Editing a minibinder against a DZANK-type domain-containing protein

The target was a DZANK-type domain-containing protein.

Target sequence: MATYKQPCHHCSTYIESDARFCPECGSYSPFGYSCPTCLSAIKKGWSLCAGCGRSLIITCPNCGQESFVQEKCQACGVSLMRRCENSRCRELQFFENTKCTACGKKIKK

Starting binder sequence: NHHSPAARAARLRRRIRRFMRGIRYVYRLIKLAQRQKSAGRKAIIAMYKKDMREMIAILKKLAAQTEDKELKKEVKEFIKEKEKVLKEQ

This is the structural model for those sequences.
Amino acid sequence: MATYKQPCHHCSTYIESDARFCPECGSYSPFGYSCPTCLSAIKKGWSLCAGCGRSLIITCPNCGQESFVQEKCQACGVSLMRRCENSRCRELQFFENTKCTACGKKIKK
Amino acid sequence: NHHSPAARAARLRRRIRRFMRGIRYVYRLIKLAQRQKSAGRKAIIAMYKKDMREMIAILKKLAAQTEDKELKKEVKEFIKEKEKVLKEQ
């Protein structure tokens, strides 16, 4: 089936518009956002995750303004990510996560 | 300089780790779907497994290109562990 190419949200490589993952950067959400808790696909503008029901609006710890659950605060631009403390993992996680979505270990506050 | 051999090696290592991250993500989608008792779960799991196989194939090609022996070992162990899910229902 013929498809048009679109840029991956994470690496900007043009990939098939129906791709489920980016073959260049490995993202399994190349055209969108993922819930930081359950990893299901979400859209900017939603207030609740359709997969798990968590709020998709947070209060930025730097500026106090509301932000969507994205990598950087939509108001001030500060990173909302922190690295997993497990030295064998070190994957970036959303700052509110209590468990690392990559390795499963608990994240300290 | 982003064209140096060291810069190219660093980009390859980062790409390898990004693929491992993506494979972990789809692995978690498979595990979550296995816990759901929905009528369509078998088809959804098959779709995720197909994607995971393709991603693992790319990761293997990338790992063959790096000269980082510790990373090669890490990738080999990672693939062995993640491939176990492909044999589950």
């Amino acid at each position: 089936m013929a498809t048009y190419k679109q840029p991956c949200h994470h690496c900007s490589t043009y990939i098939e518009s129906d791709a489920r993952f980016c073959p260049e950067c490995g993202s399994y959400s190349p055209f969108g956002y993922s819930c930081p808790t359950c990893l299901s696909a979400i859209k900017k503008g939603w207030s609740l995750c359709a997969g798990c029901g968590r709020s998709l609006i947070i209060t930025c710890p730097n500026c106090g303004q509301e932000s969507f659950v994205q990598e950087k605060c939509q108001a001030c631009g500060v990173s909302l990510m922190r690295r997993c403390e497990n030295s064998r993992c070190r994957e970036l996680q959303f700052f509110e996560n209590t468990k690392c979505t990559a390795c499963g270990k608990k994240i300290k506050k | 300089n982003h064209h140096s051999p060291a810069a190219r090696a660093a980009r390859l290592r980062r790409r390898i780790r990004r693929f491992m991250r993506g494979i972990r993500y789809v692995y978690r989608l498979i595990k979550l779907a296995q816990r759901q008792k929905s009528a369509g779960r078998k088809a959804i799991i098959a779709m995720y497994k197909k994607d995971m196989r393709e991603m693992i194939a790319i990761l293997k090609k990338l790992a063959a290109q790096t000269e980082d022996k510790e990373l090669k070992k890490e990738v080999k162990e990672f693939i062995k562990e993640k491939e176990k899910v492909l044999k589950e229902q």

All structures and binding effects were predicted by computer, not measured.

The first design made the edit D51E in the binder's second helix. D51 lay against target R20, F21 and Y28, with a salt bridge to R20 and a hydrogen bond to Y28. The result was a large loss of predicted affinity, so the starting sequence remained the baseline. The variant could not be placed reliably on the target. Glutamate keeps the charge but adds a methylene, which suggested that length mattered here.

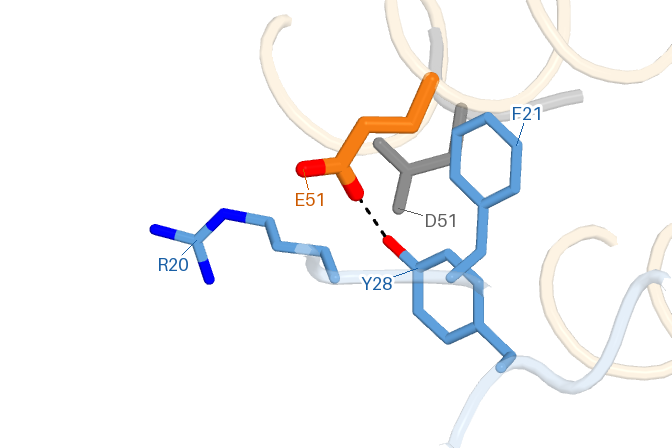
D51E beside target R20, F21 and Y28, with the old side chain in gray, the new one in orange and target residues in blue. These views use one predicted model apiece and draw its polar contacts as dashes; only those that persist from model to model count as bonds in the text.

L29N replaced a first-helix leucine that touched target Y28. This was probably a better binder, by prediction, and became the baseline. N29 made no lasting contact, but the binder shifted. Its R18 gained a salt bridge to target E91 as its R24 lost one, and its R21 reached target L39. The benefit may have come from this repositioning.

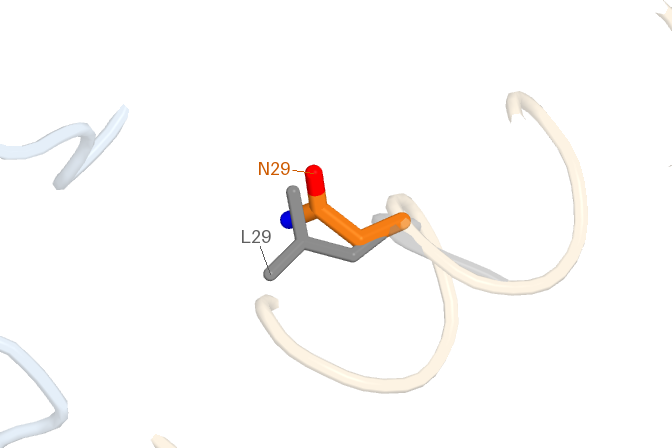
L29N, with the old binder laid onto the new pose and no target residue near enough to draw.

L62I changed a second-helix leucine that had no regular contact with the target. Scoring placed the design about level with the baseline, and the edit was dropped. Isoleucine also stayed clear of the target, so the interface probably felt little of this conservative swap.

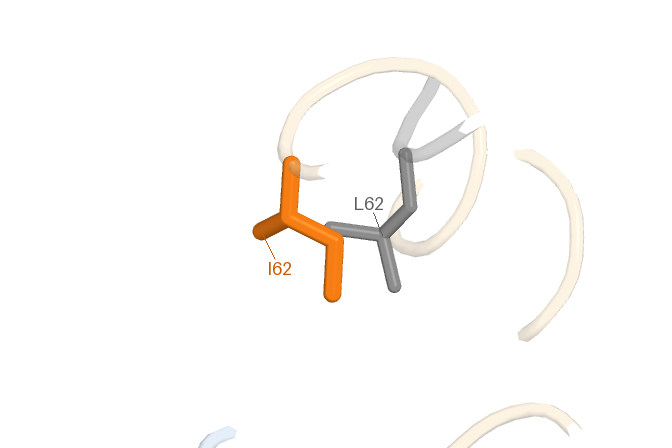
L62I, with no target residue near enough to draw.

Next, D51E was made on the L29N baseline, where the aspartate still met target R20, F21 and Y28. The model suggested that it hindered recognition. E51 kept the salt bridge and hydrogen bond but left F21, and binder Y48 lost target Y28. The longer side chain seemed to preserve the polar bonds at the expense of nearby packing.

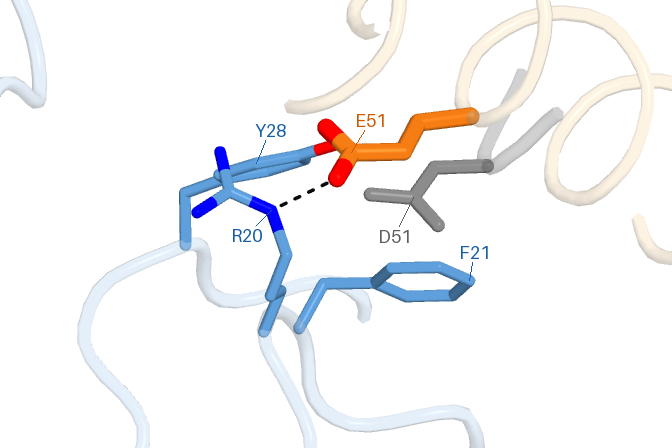
D51E with target R20, F21 and Y28.

R17E reversed the charge of a first-helix arginine resting against target C89, A102 and C103. With this edit, binding was expected to weaken sharply. No dependable pose emerged, so the new contacts were unknown. Lost reach and repulsion from nearby target E91 were both plausible causes.

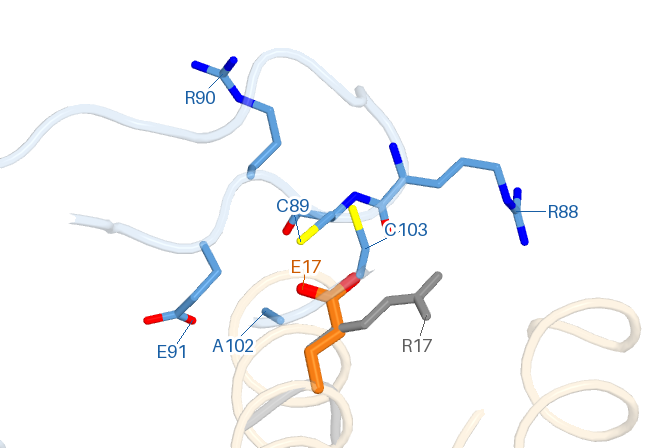
R17E laid onto the earlier design's pose, among target residues including C89, E91, A102 and C103.

R14N, also in the first helix, replaced an arginine that only grazed target C89 and E91. Predicted affinity fell steeply. N14 held no contact and the binder shifted, separating its R18 from target E91 and its R21 from target L39. These were the contacts gained with L29N, so R14 may have helped maintain that orientation.

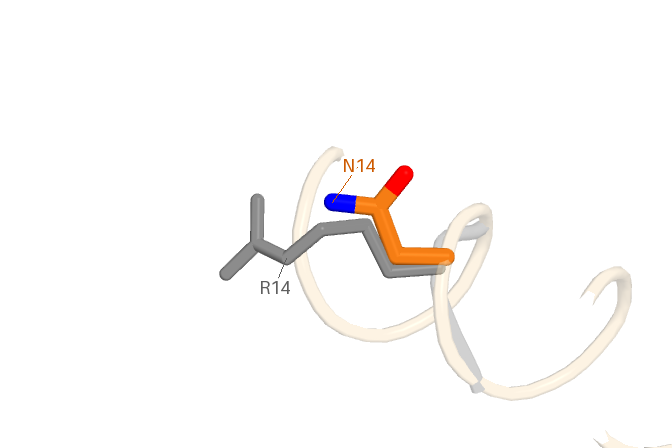
R14N, with the old binder overlaid on the new pose and no target residue in drawing range.

R28P changed a first-helix arginine that touched target C38 and hydrogen-bonded to its backbone. The prediction was for a probably worse binder. Proline made no stable contact, and binder R21 lost its hydrogen bond to target T101. Proline cannot donate a hydrogen bond, and it may also have distorted the helix.

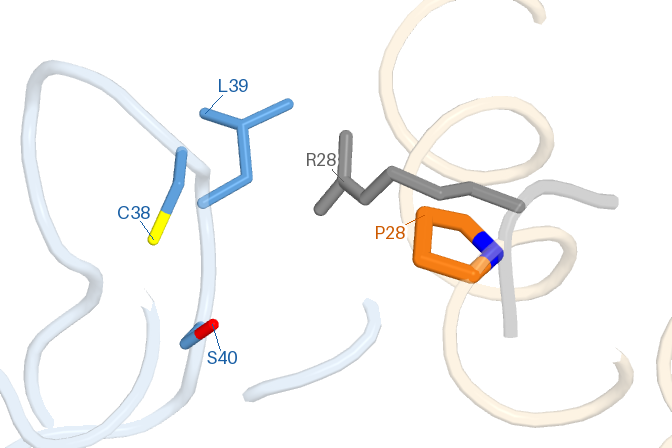
R28P with target C38, L39 and S40.

I58A trimmed a second-helix isoleucine that sat against target P23. The design scored far below the baseline. Alanine fell short of the target, and the first helix lost contacts too: binder R15's hydrogen bond to P23, its packing with target E24, and binder R18's packing with target E91. The isoleucine's hydrophobic bulk probably steadied the wider interface.

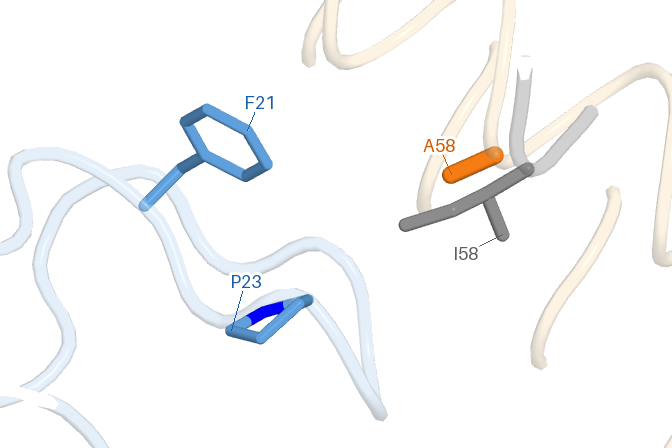
I58A with target F21 and P23.

R21S shortened a first-helix arginine that lay across target L39, T101 and A102, with a hydrogen bond to T101 and a salt bridge to target E91. The model pointed to poorer recognition. Serine retained only L39. Binder Y25 picked up target A41, but binder R15, R24 and R28 each lost a hydrogen bond to the target backbone. Serine was probably too short to span this patch.

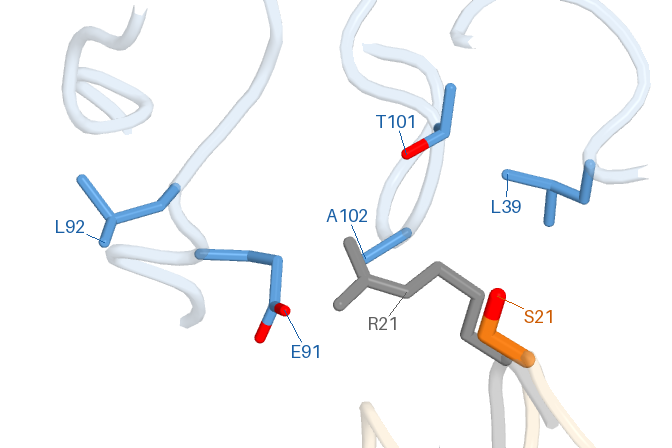
R21S with target L39, E91, L92, T101 and A102.

I44K put lysine in place of a second-helix isoleucine with no persistent target contact. With it, binding was expected to strengthen, and the edit joined L29N in the baseline. K44 did not engage the target either, so contacts did not explain the gain. A charged side chain may simply have suited this position better.

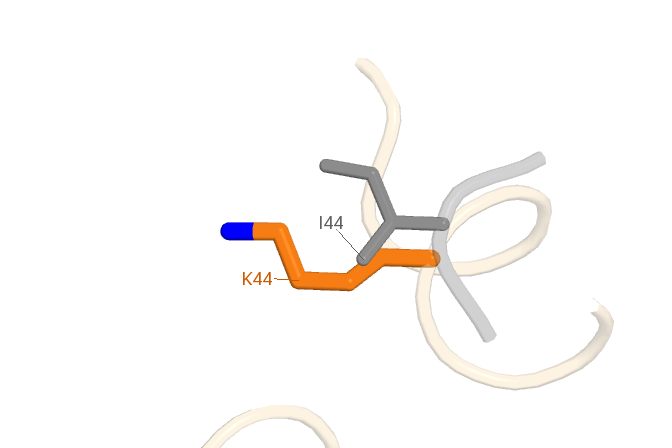
I44K, with no target residue close enough to show.

D51E was then applied to this baseline, with the aspartate again touching target R20, F21 and Y28. It brought a loss of predicted affinity. E51 kept both polar bonds and this time held F21, but no longer nestled against Y28. Binder Y48 also lost Y28, and binder E54 lost F21. The extra length again appeared to disturb the fit around the target's aromatic rings.

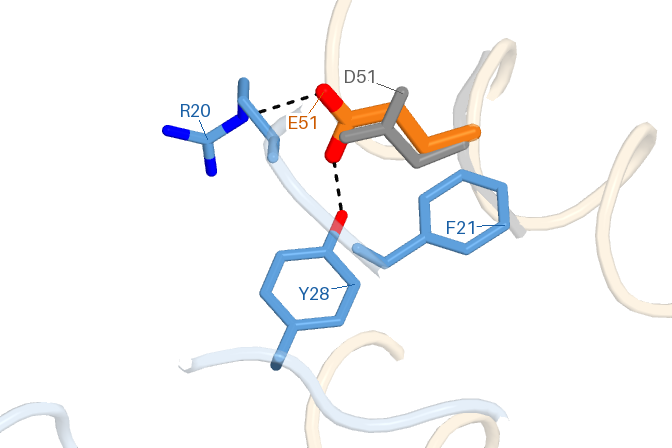
D51E alongside target R20, F21 and Y28.

R17V replaced the first-helix arginine that now hydrogen-bonded to the backbone of target R88 and leaned on target C89 and C103. The design was predicted to be a much worse binder. Valine touched only target A102. Since it carries no charge, repulsion could not be the whole story at this position, and arginine's reach and hydrogen bonding likely mattered.

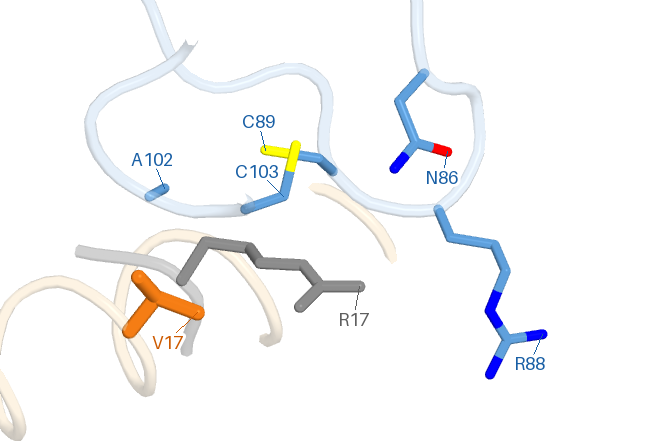
R17V with target N86, R88, C89, A102 and C103.

D51M exchanged the second-helix aspartate, bonded to target R20 and Y28 and touching F21, for an uncharged side chain. Scoring put it far below the baseline, and the model found no trustworthy placement. Methionine is longer and cannot form the salt bridge. Taken with the glutamate designs, this suggested a need for both short length and negative charge.

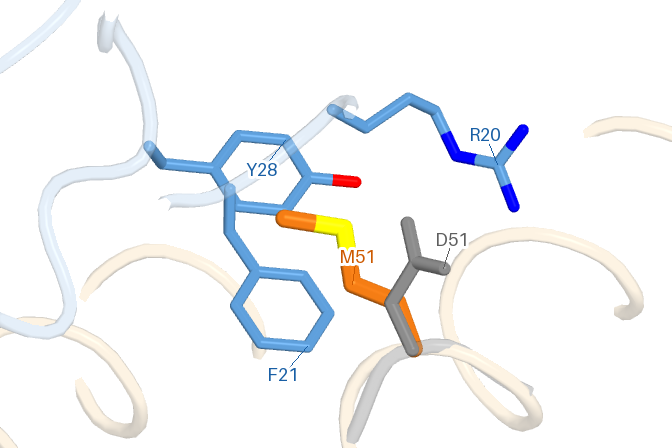
D51M laid onto the earlier design's pose, with target R20, F21 and Y28.

R21L changed the first-helix arginine that covered target L39, T101 and A102 and hydrogen-bonded to T101. The model indicated that this hindered recognition. Leucine touched the same residues but could not make the hydrogen bond, and binder R24 lost its own to the backbone of A102. As with serine, the missing polar tip was a likely cause.

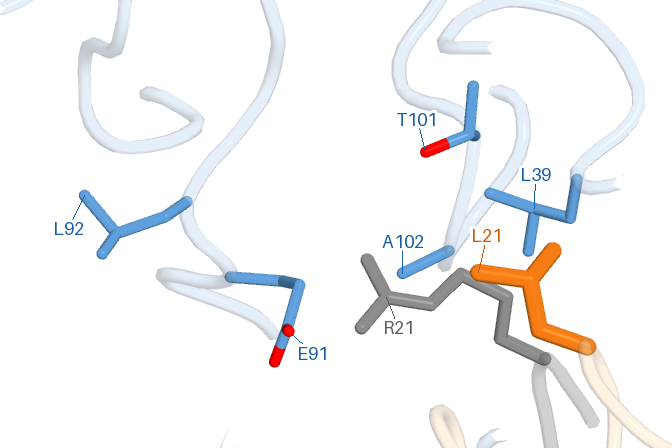
R21L with target L39, E91, L92, T101 and A102.

R17I put isoleucine where the binder's arginine met target C89, C103 and the backbone of R88. Binding was expected to weaken greatly. Isoleucine reached target C89 and A102 but made no hydrogen bond, while binder R13 came close to the similarly charged R88. A little more hydrophobic bulk than valine apparently could not stand in for arginine.

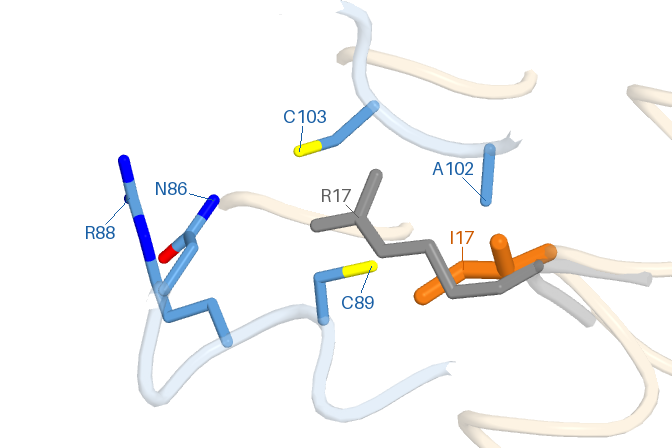
R17I with target N86, R88, C89, A102 and C103.

K50E reversed the charge of a second-helix lysine that sat near positively charged target R20. Predicted affinity dropped. E50 formed no salt bridge with R20, nor any other lasting target contact. The contacts did not account for the loss, but they showed that reversing an apparent charge conflict need not create an attraction.

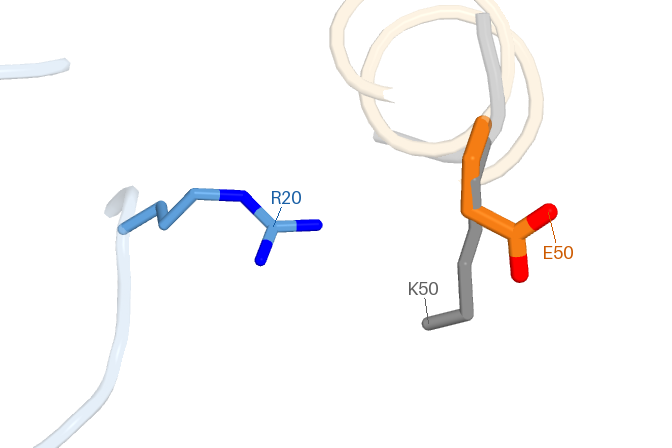
K50E with target R20.

L32K replaced a first-helix leucine that had no consistent contact with the target. By prediction this was probably a much better binder, and the edit was added to the baseline. K32 also stayed off the target. The only new feature was binder R17 approaching the like charge of target R88, which did not explain the gain. As with I44K, lysine may have suited a position outside the interface better than a hydrophobic residue.

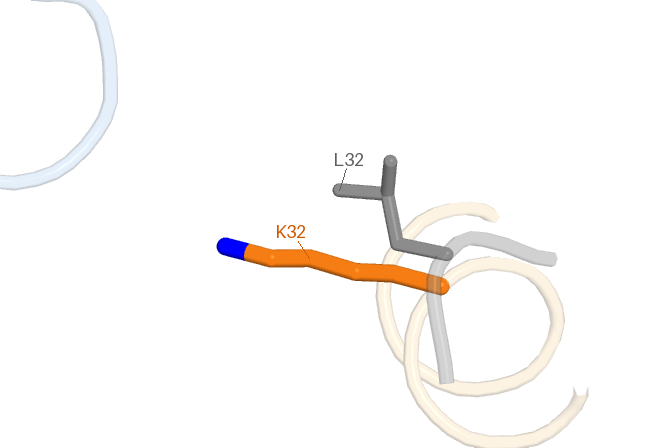
L32K, with no target residue close enough to show.

M55S shortened a second-helix methionine that rested on target F21 and G26. The design scored below the baseline. Serine gave up those contacts and hydrogen-bonded to target Y28. Binder D51 traded its hydrogen bond to Y28 for one involving backbone, binder Y48 lost Y28, and binder R18 lost target C25. The new polar bonds probably could not repay the lost packing.

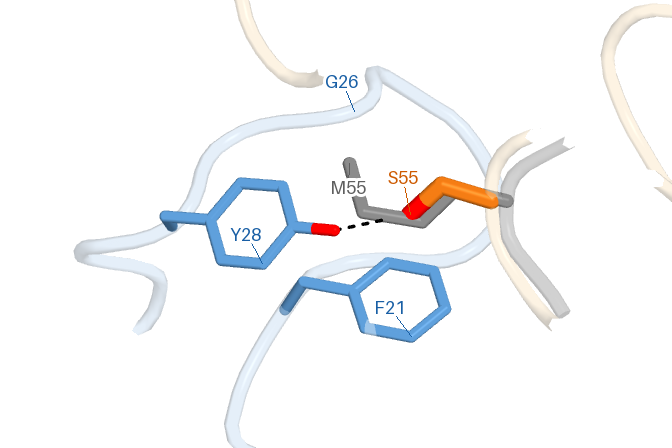
M55S with target F21, G26 and Y28.

The best design carried L29N, I44K and L32K. It was predicted to bind far better than the start, with a confidently modelled interface.

Final binder sequence: NHHSPAARAARLRRRIRRFMRGIRYVYRNIKKAQRQKSAGRKAKIAMYKKDMREMIAILKKLAAQTEDKELKKEVKEFIKEKEKVLKEQ

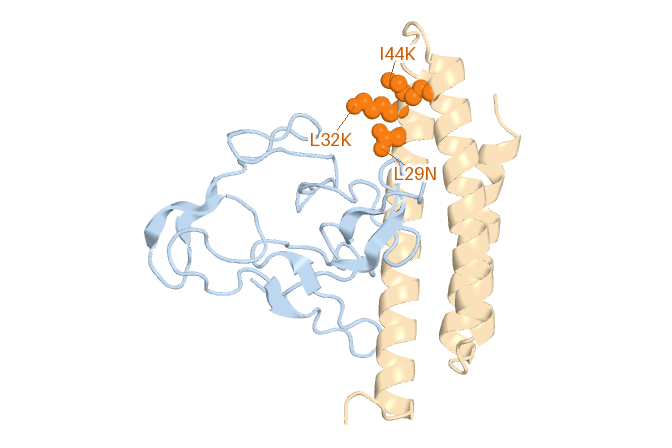
The whole final complex, with the target in pale blue, the binder in pale orange and the side chains changed by L29N, I44K and L32K as orange spheres.

Against this target, the predictions favored two helices with different chemistry. The binder's first helix needed long, hydrogen-bonding arginines: R17 at target R88, C89 and C103, R21 at target L39, T101 and A102, and R28 at the backbone of target C38, though only proline was tried there. Binder R14 mattered despite its light contact. Binder R15 and R18 formed salt bridges with target E24 and E91, while binder F19 and Y25 supplied aromatic packing, but none of these four was edited.

On the binder's second helix, the predictions favored a short acid, D51, at target R20 and Y28, and hydrophobic bulk from M55 and I58 over target F21, P23 and G26. The gains came from replacing hydrophobic residues at binder positions 29, 32 and 44 with polar ones that did not themselves hold the target. The predictions argued against lengthening or neutralizing binder D51, shrinking M55 or I58, making K50 acidic, and trading the interface arginines for shorter side chains, whether polar or hydrophobic.